The target is a HEAT repeat domain-containing protein from a Euryarchaeota archaeon, and the sequence shown may be just one domain of it. The binding site lies on its helices and mixes hydrophobic side chains with charged ones. The binder is a 121-residue nanobody, numbered sequentially along its chain rather than by an antibody scheme. All the complexes here are computer models, so every binding outcome is a prediction, not a measurement.

Target sequence: MPRDPEREAFVERVKAIDRVFKAGDVDGTLGLLPALMAMGAERPILSQKKSHYVGSLALRCLRKGDAKSAIRFLDFADANIRDDHLIPMLRDERAKFRKEAVRATAPGAATG

Starting nanobody: EVQLVESGGGLVQAGGSLRLSCAASGRTFGDLIMGWFRQAPGKERTFVARIIVFLGITYYADSVKGRFTISRDNAKNTVYLQMNSLKPEDTAIYYCAAIEISSPVDGDYYWGQGTQVTVSS

In silico complex, binder last:
Amino acid sequence: MPRDPEREAFVERVKAIDRVFKAGDVDGTLGLLPALMAMGAERPILSQKKSHYVGSLALRCLRKGDAKSAIRFLDFADANIRDDHLIPMLRDERAKFRKEAVRATAPGAATG
Amino acid sequence: EVQLVESGGGLVQAGGSLRLSCAASGRTFGDLIMGWFRQAPGKERTFVARIIVFLGITYYADSVKGRFTISRDNAKNTVYLQMNSLKPEDTAIYYCAAIEISSPVDGDYYWGQGTQVTVSS
């Protein structure tokens, strides 16, 4: 079969989680991420997609001005995404998102 | 639907400069990550540079760092790629690309038609 059922299942899980995020439920989204991280744990291509998705949650929180939630997603990624040597650009990008999120939570921070 | 229109390609001598432009429409400009990829003859399309529009955060391929600069103009909904110190190896079709920051799965890029850059020795 030319299908990749594991990749298809991963995409469907992301879509299900993303409905919770789009509804504004940050705690619910965080609660669903561990099951996503467990899928295909030994497949490098899924590690890239996991890193991308959690990074996008943080970025979308920053876009909405919710730097505290962005930090929560970044903390989750740093604790749970272990194959960073295969995706150094995404890890470097997460570090930049963290710098922006921390700046936005500092006392007297200007929002822009 | 995001539409991307590239311009600014052409023929230039090694050591010269070009500026590529990419105008975006169909979505709020600040909701995009925009960038450039290039495809040399007989090779796969490869990453060149990108910018997260609302933050101004940029990222470059190692092969172009220090020579290329990506930037944006909010008033024109346009990103630019300033290419300096051009080498024959930079010869390629350059594609503007965009993805919405809300996209949960990577690889859902919108693509321009491409613009040819030819660097002669």
């Amino acid at each position: 079969m030319p299908r990749d059922p594991e990749r298809e299942a991963f995409v469907e899980r992301v879509k299900a989680i993303d409905r919770v995020f789009k509804a504004g439920d940050v705690d619910g989204t965080l609660g669903l991420l561990p099951a996503l991280m467990a899928m295909g744990a030994e497949r490098p291509i899924l590690s890239q997609k996991k890193s991308h998705y959690v990074g996008s949650l943080a970025l979308r929180c920053l876009r909405k001005g919710d730097a505290k939630s962005a930090i929560r997603f970044l903390d989750f990624a740093d604790a749970n995404i272990r194959d960073d040597h295969l995706i150094p650009m995404l890890r470097d990008e997460r570090a930049k998102f963290r710098k922006e999120a921390v700046r936005a939570t500092a006392p007297g921070a200007a929002t822009g | 639907e995001v539409q991307l229109v590239e311009s600014g390609g052409g023929l230039v001598q090694a050591g010269g400069s070009l500026r590529l432009s990419c105008a975006a429409s169909g979505r709020t400009f600040g909701d995009l990550i925009m960038g450039w990829f290039r495809q040399a003859p007989g090779k796969e399309r490869t990453f060149v540079a990108r910018i997260i529009v609302f933050l101004g955060i940029t990222y470059y391929a190692d092969s172009v760092k220090g020579r290329f600069t990506i930037s944006r103009d909010n008033a024109k909904n346009t990103v630019y790629l300033q290419m300096n110190s051009l080498k024959p190896e930079d010869t390629a079709i350059y594609y503007c690309a965009a993805i919405e920051i809300s996209s949960p799965v990577d690889g859902d890029y919108y693509w321009g038609q491409g613009t040819q850059v030819t660097v002669s020795s």

Each design makes one mutation in the current lead, which at first is the starting nanobody.

What happens when D106F puts an aromatic ring in place of an acid in CDR3?

Result: Predicted affinity is essentially unchanged, and the starting nanobody remains the current lead. Its Asp106 forms a salt bridge with target Lys49, and both packs against and makes a backbone hydrogen bond with target His52. Phe106 lies instead against target Val11, Val14 and Lys15. Nearby, binder Val105 gains contact with target His52 and Tyr53, while binder Pro104 leaves target Asp18. The new packing may roughly offset the lost polar interactions.

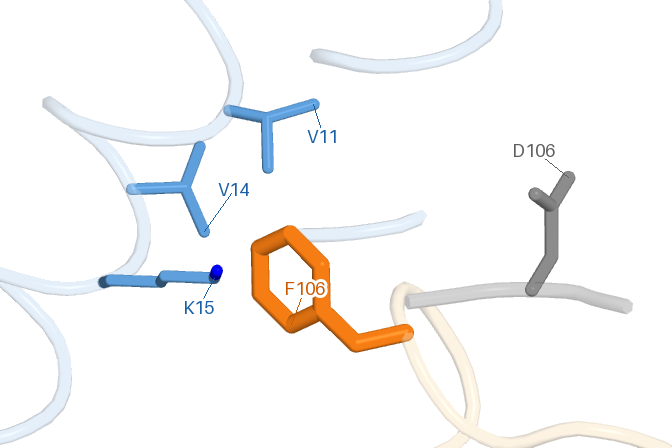
D106F near target Val11, Val14 and Lys15, with the old binder laid onto the new pose, the old side chain gray, the new one orange and target residues blue. The close-ups each come from a single predicted structure, whose polar contacts are dashed; only those that persist from model to model count as bonds in the text.

How does R50L, in CDR2, affect predicted binding?

Result: The mutation is expected to leave affinity about the same, so it is set aside. Binder Arg50 packs against target Met89 and forms a salt bridge with target Glu93, whereas Leu50 rests on target Leu90. Binder Asp106 also loses its backbone hydrogen bond to target His52. The salt bridge appears replaceable, perhaps because a hydrophobic contact compensates.

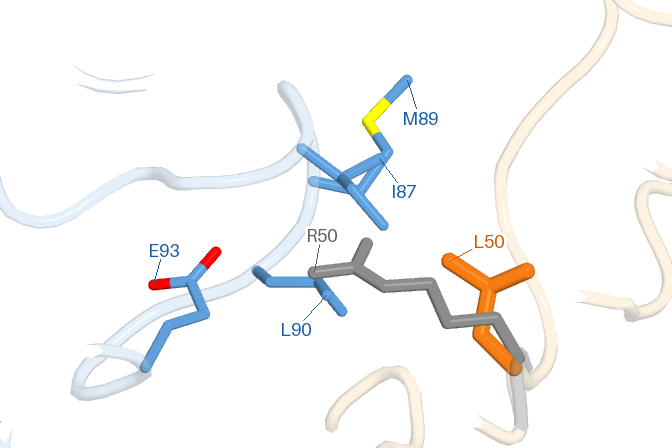
R50L with target Ile87, Met89, Leu90 and Glu93.

What follows when Y59F removes a hydroxyl group in CDR2?

Result: Predicted affinity increases, and this design becomes the current lead. Binder Tyr59 lies against target Met89, Asp92 and Lys96. Phe59 keeps Lys96 but exchanges the others for target Glu93. Elsewhere, binder Ser102 meets target Arg60, and binder Pro104 loses target Asp18. A hydroxyl is costly to bury without a hydrogen-bond partner, so the plain ring may settle more easily against the carbon portions of these charged side chains.

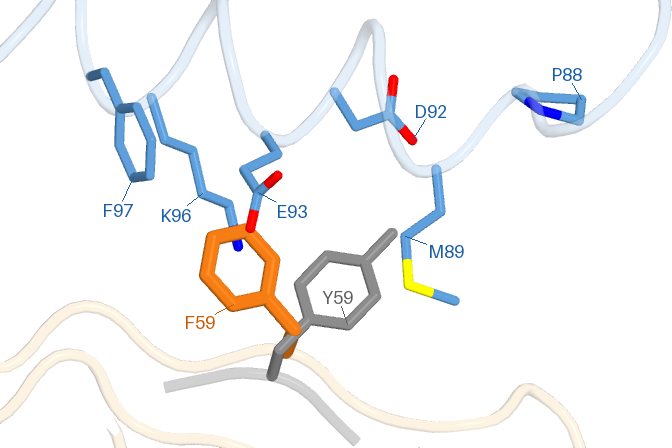
Y59F with target Met89, Asp92, Glu93, Lys96 and Phe97.

What is the effect of adding a side chain in CDR1 with G30L?

Result: Predicted affinity holds steady, and the current lead keeps its glycine. Binder Gly30 only grazes target Arg63, and Leu30 does no more. The added hydrophobic bulk seems to find little to cover.

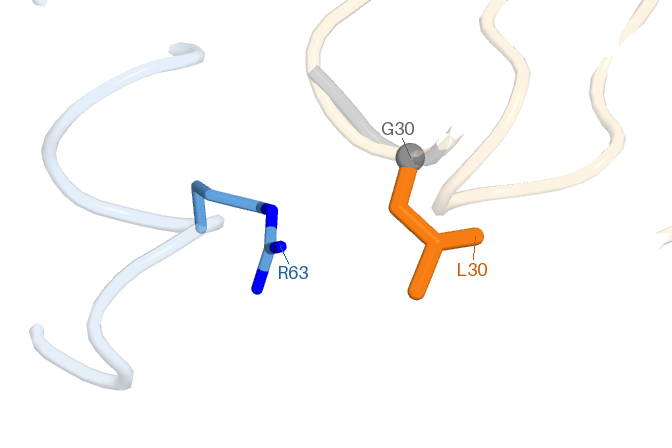
G30L beside target Arg63.

How does the design fare when I57L moves a side-chain branch in CDR2?

Result: No appreciable change in affinity is predicted, and isoleucine stays. Binder Ile57 contacts target Lys96 and Glu100, while Leu57 contacts target Lys96 and Phe97. These equally sized side chains apparently trade one neighbor for another at no net cost.

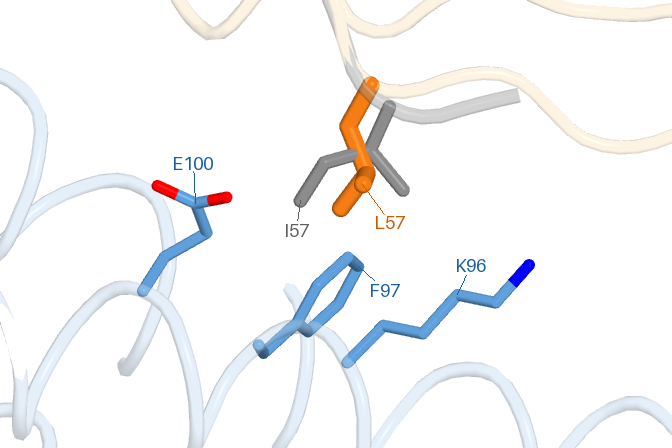
I57L with target Lys96, Phe97 and Glu100.

What does F54V, a smaller hydrophobic residue in CDR2, do?

Result: The mutation is expected to reduce affinity sharply and is discarded. Binder Phe54 lies across target Leu59, Leu62 and Arg63. With Val54, the modeled binder has no reliable placement, so its contacts cannot be interpreted. A plausible explanation is that valine is too short to cover the surface that the ring spans.

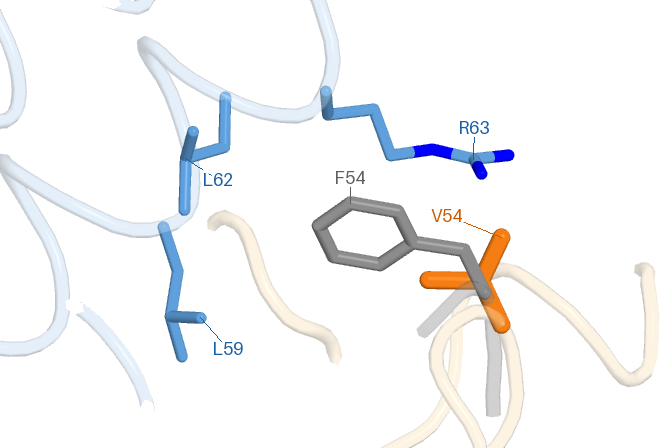
F54V with target Leu59, Leu62 and Arg63.

What about F54L, which puts leucine at the same CDR2 position?

Result: Predicted affinity decreases greatly, so the current lead retains Phe54. Binder Leu54 still contacts target Arg63 but no longer reaches target Leu59 or Leu62. Binder Ile57 also loses target Glu100, and binder Ile101 loses target Arg60. Hydrophobicity alone seems insufficient here: the reach and flat face of the ring probably matter, and may help seat the rest of the interface.

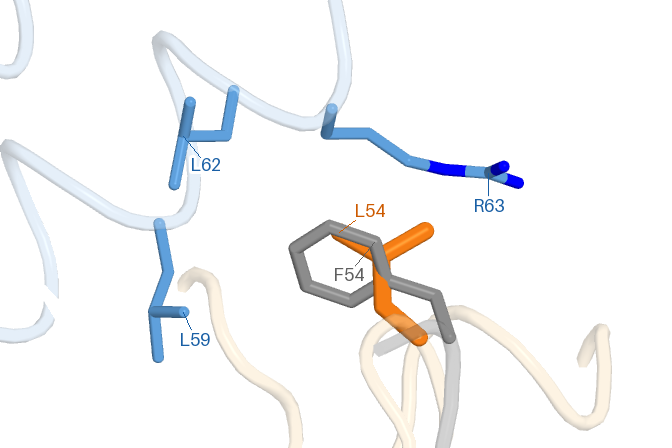
F54L with target Leu59, Leu62 and Arg63.

What happens when P104W replaces a CDR3 proline with tryptophan?

Result: This mutation is expected to enhance affinity, and it joins Y59F in the current lead. Binder Pro104 rests on target Val14 and Tyr53. Trp104 occupies a different patch, made of target His52, Gly55, Ser56, Leu59 and Phe97. Binder Ile57 and Phe59 also gain contact with target Phe97. Binder Val105 picks up target Lys49 and leaves target Val11, while binder Ile101 leaves target Arg63. The broad indole ring probably helps by covering surface that proline cannot reach, and removing proline may let the loop adjust.

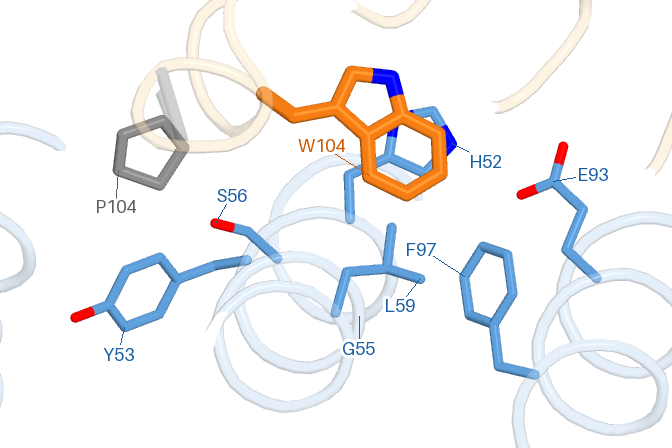
P104W with target His52, Tyr53, Gly55, Ser56, Leu59 and Phe97.

How does the CDR1 mutation G30L behave in this current lead?

Result: Affinity is again predicted to stay level, and the mutation is not kept. Binder Gly30 now makes a backbone hydrogen bond to target Arg63, and Leu30 replaces it with packing against the same residue. Neither way of meeting the arginine seems to offer an advantage.

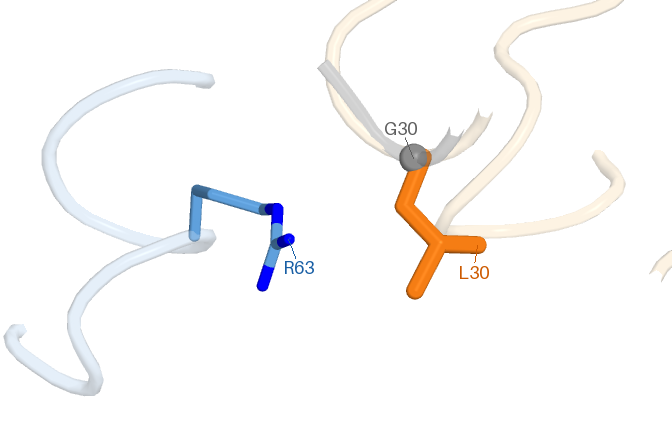
G30L and target Arg63.

What comes of introducing an aromatic side chain in CDR2 with T58Y?

Result: The design roughly matches the current lead in predicted affinity, so threonine remains. Binder Thr58 and Tyr58 make the same backbone hydrogen bond to target Lys96. A main-chain interaction can survive a change of side chain, and the tyrosine ring finds no additional partner.

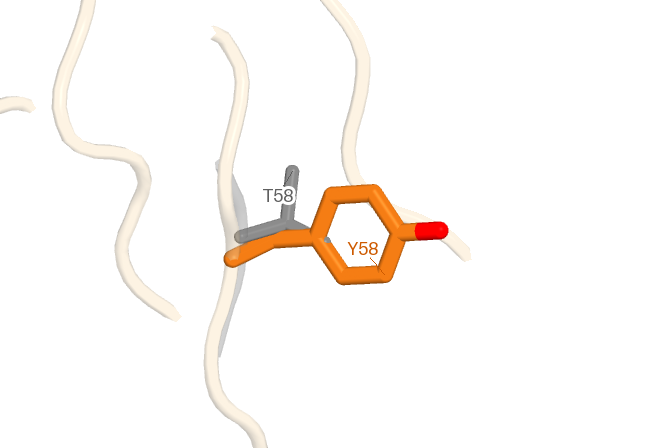
T58Y, with no target residue close enough to be drawn.

What does removing a negative charge from CDR1 with D31Q do?

Result: Predicted affinity hardly moves, and aspartate is retained. Binder Asp31 forms a salt bridge with target Arg63, which neutral Gln31 merely brushes. The bridge seems to contribute little overall, perhaps because water competes well for charges at a protein surface.

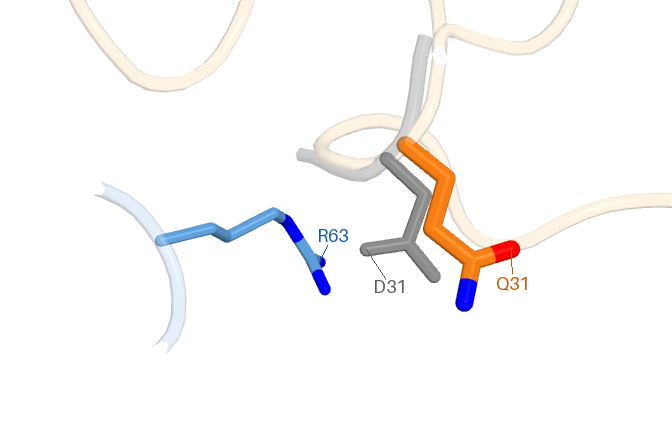
D31Q beside target Arg63.

What is the outcome of shortening a CDR2 side chain with I57V?

Result: The expected affinity is about the same, leaving the current lead in place. Binder Ile57 now contacts target Lys96, Phe97 and Glu100. Val57 keeps Lys96 and Glu100 but falls short of Phe97. That contact appears dispensable, possibly because binder Ile52, Phe59 and Trp104 also lie against Phe97 in the current lead.

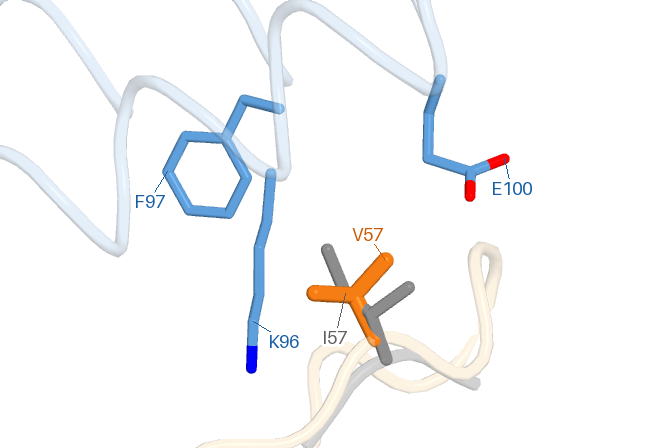
I57V with target Lys96, Phe97 and Glu100.

How does D106F fare in CDR3 when Y59F and P104W are present?

Result: Predicted affinity increases, and the mutation is carried into the current lead. In this background, binder Asp106 has lost its earlier partners and only skims target Val11. Phe106 packs against target Val11 and Val14, and binder Trp104 gains contact with target Glu93. In the starting nanobody, this mutation sacrificed a salt bridge and a hydrogen bond. Here it removes an unpaired charge beside a hydrophobic surface, which may explain the different outcome.

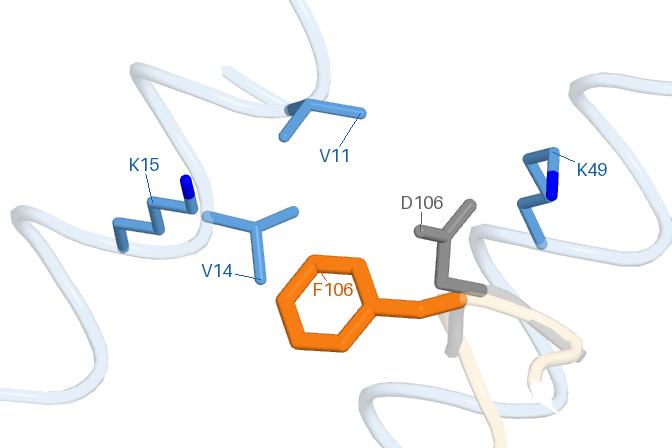
D106F with target Val11, Val14, Lys15 and Lys49.

What happens when F54D places an acid in CDR2?

Result: A large decrease in affinity is predicted, and the mutation is rejected. Binder Asp54 packs against target Arg63 and forms a salt bridge with it, but gives up Phe54's contacts with target Leu59 and Leu62. Binder Ile101 gains target Arg63, while binder Leu55 loses target Glu100 and binder Trp104 loses target Glu93. As with the valine and leucine variants, the likely problem is the missing ring, for which a charge pair does not compensate.

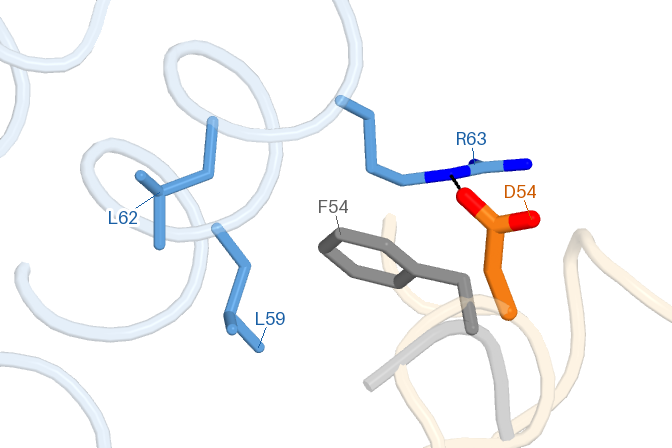
F54D with target Leu59, Leu62 and Arg63.

How does a polar side chain in CDR2, introduced by I57Q, compare?

Result: Predicted affinity shows no clear shift, and the current lead keeps Ile57. Binder Gln57 preserves the contacts with target Lys96 and Glu100 and loses the one with target Phe97. Since leucine, valine and glutamine are all tolerated, this position probably needs no precise hydrophobic fit.

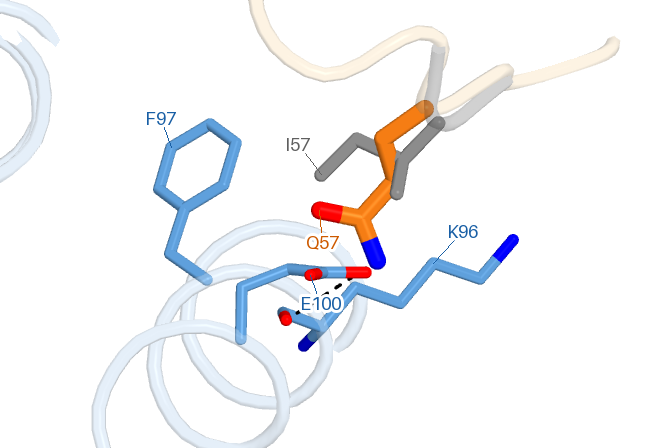
I57Q with target Lys96, Phe97 and Glu100.

What is the effect of putting a positive charge in CDR3 with F106K?

Result: Affinity is expected to remain similar, so phenylalanine stays. Binder Phe106 packs against target Val11 and Val14, whereas Lys106 makes only glancing contact with target Lys49. The contacts do not explain why losing this packing costs so little. The predicted gain from D106F may owe as much to removing aspartate as to adding the ring.

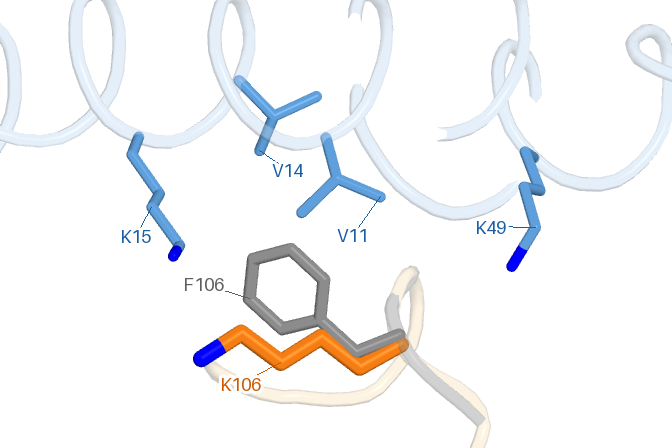
F106K with target Val11, Val14, Lys15 and Lys49.

The best design overall carries Y59F, P104W and D106F. Its predicted affinity is far higher than the starting nanobody's, and its interface is modeled with confidence.

Final nanobody: EVQLVESGGGLVQAGGSLRLSCAASGRTFGDLIMGWFRQAPGKERTFVARIIVFLGITFYADSVKGRFTISRDNAKNTVYLQMNSLKPEDTAIYYCAAIEISSWVFGDYYWGQGTQVTVSS

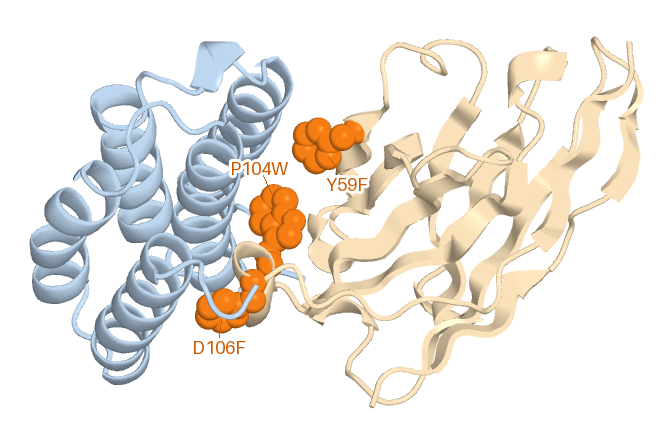
The whole final complex, with the target pale blue, the binder pale orange and the side chains that differ from the start as orange spheres.

Against this target, the predictions favor aromatic side chains at a few binder positions. Phe54 is the clearest requirement, spanning target Leu59, Leu62 and Arg63. Phenylalanine is preferred to tyrosine at binder position 59, against target Glu93, Lys96 and Phe97. Tryptophan is preferred to proline at binder position 104, where it ends up packing against target His52, Glu93 and Phe97 and hydrogen bonding to His52. With those in place, binder position 106 does better without its aspartate: phenylalanine covers target Val11 and Val14, though lysine fares about as well.

Binder positions 30, 31, 50, 57 and 58 tolerate the substitutions tried, and the salt bridges from binder Asp31 and Arg50 each appear dispensable. The predictions argue against shrinking Phe54 or trading its ring for a salt bridge, and show no benefit from extra bulk at binder positions 30 and 58.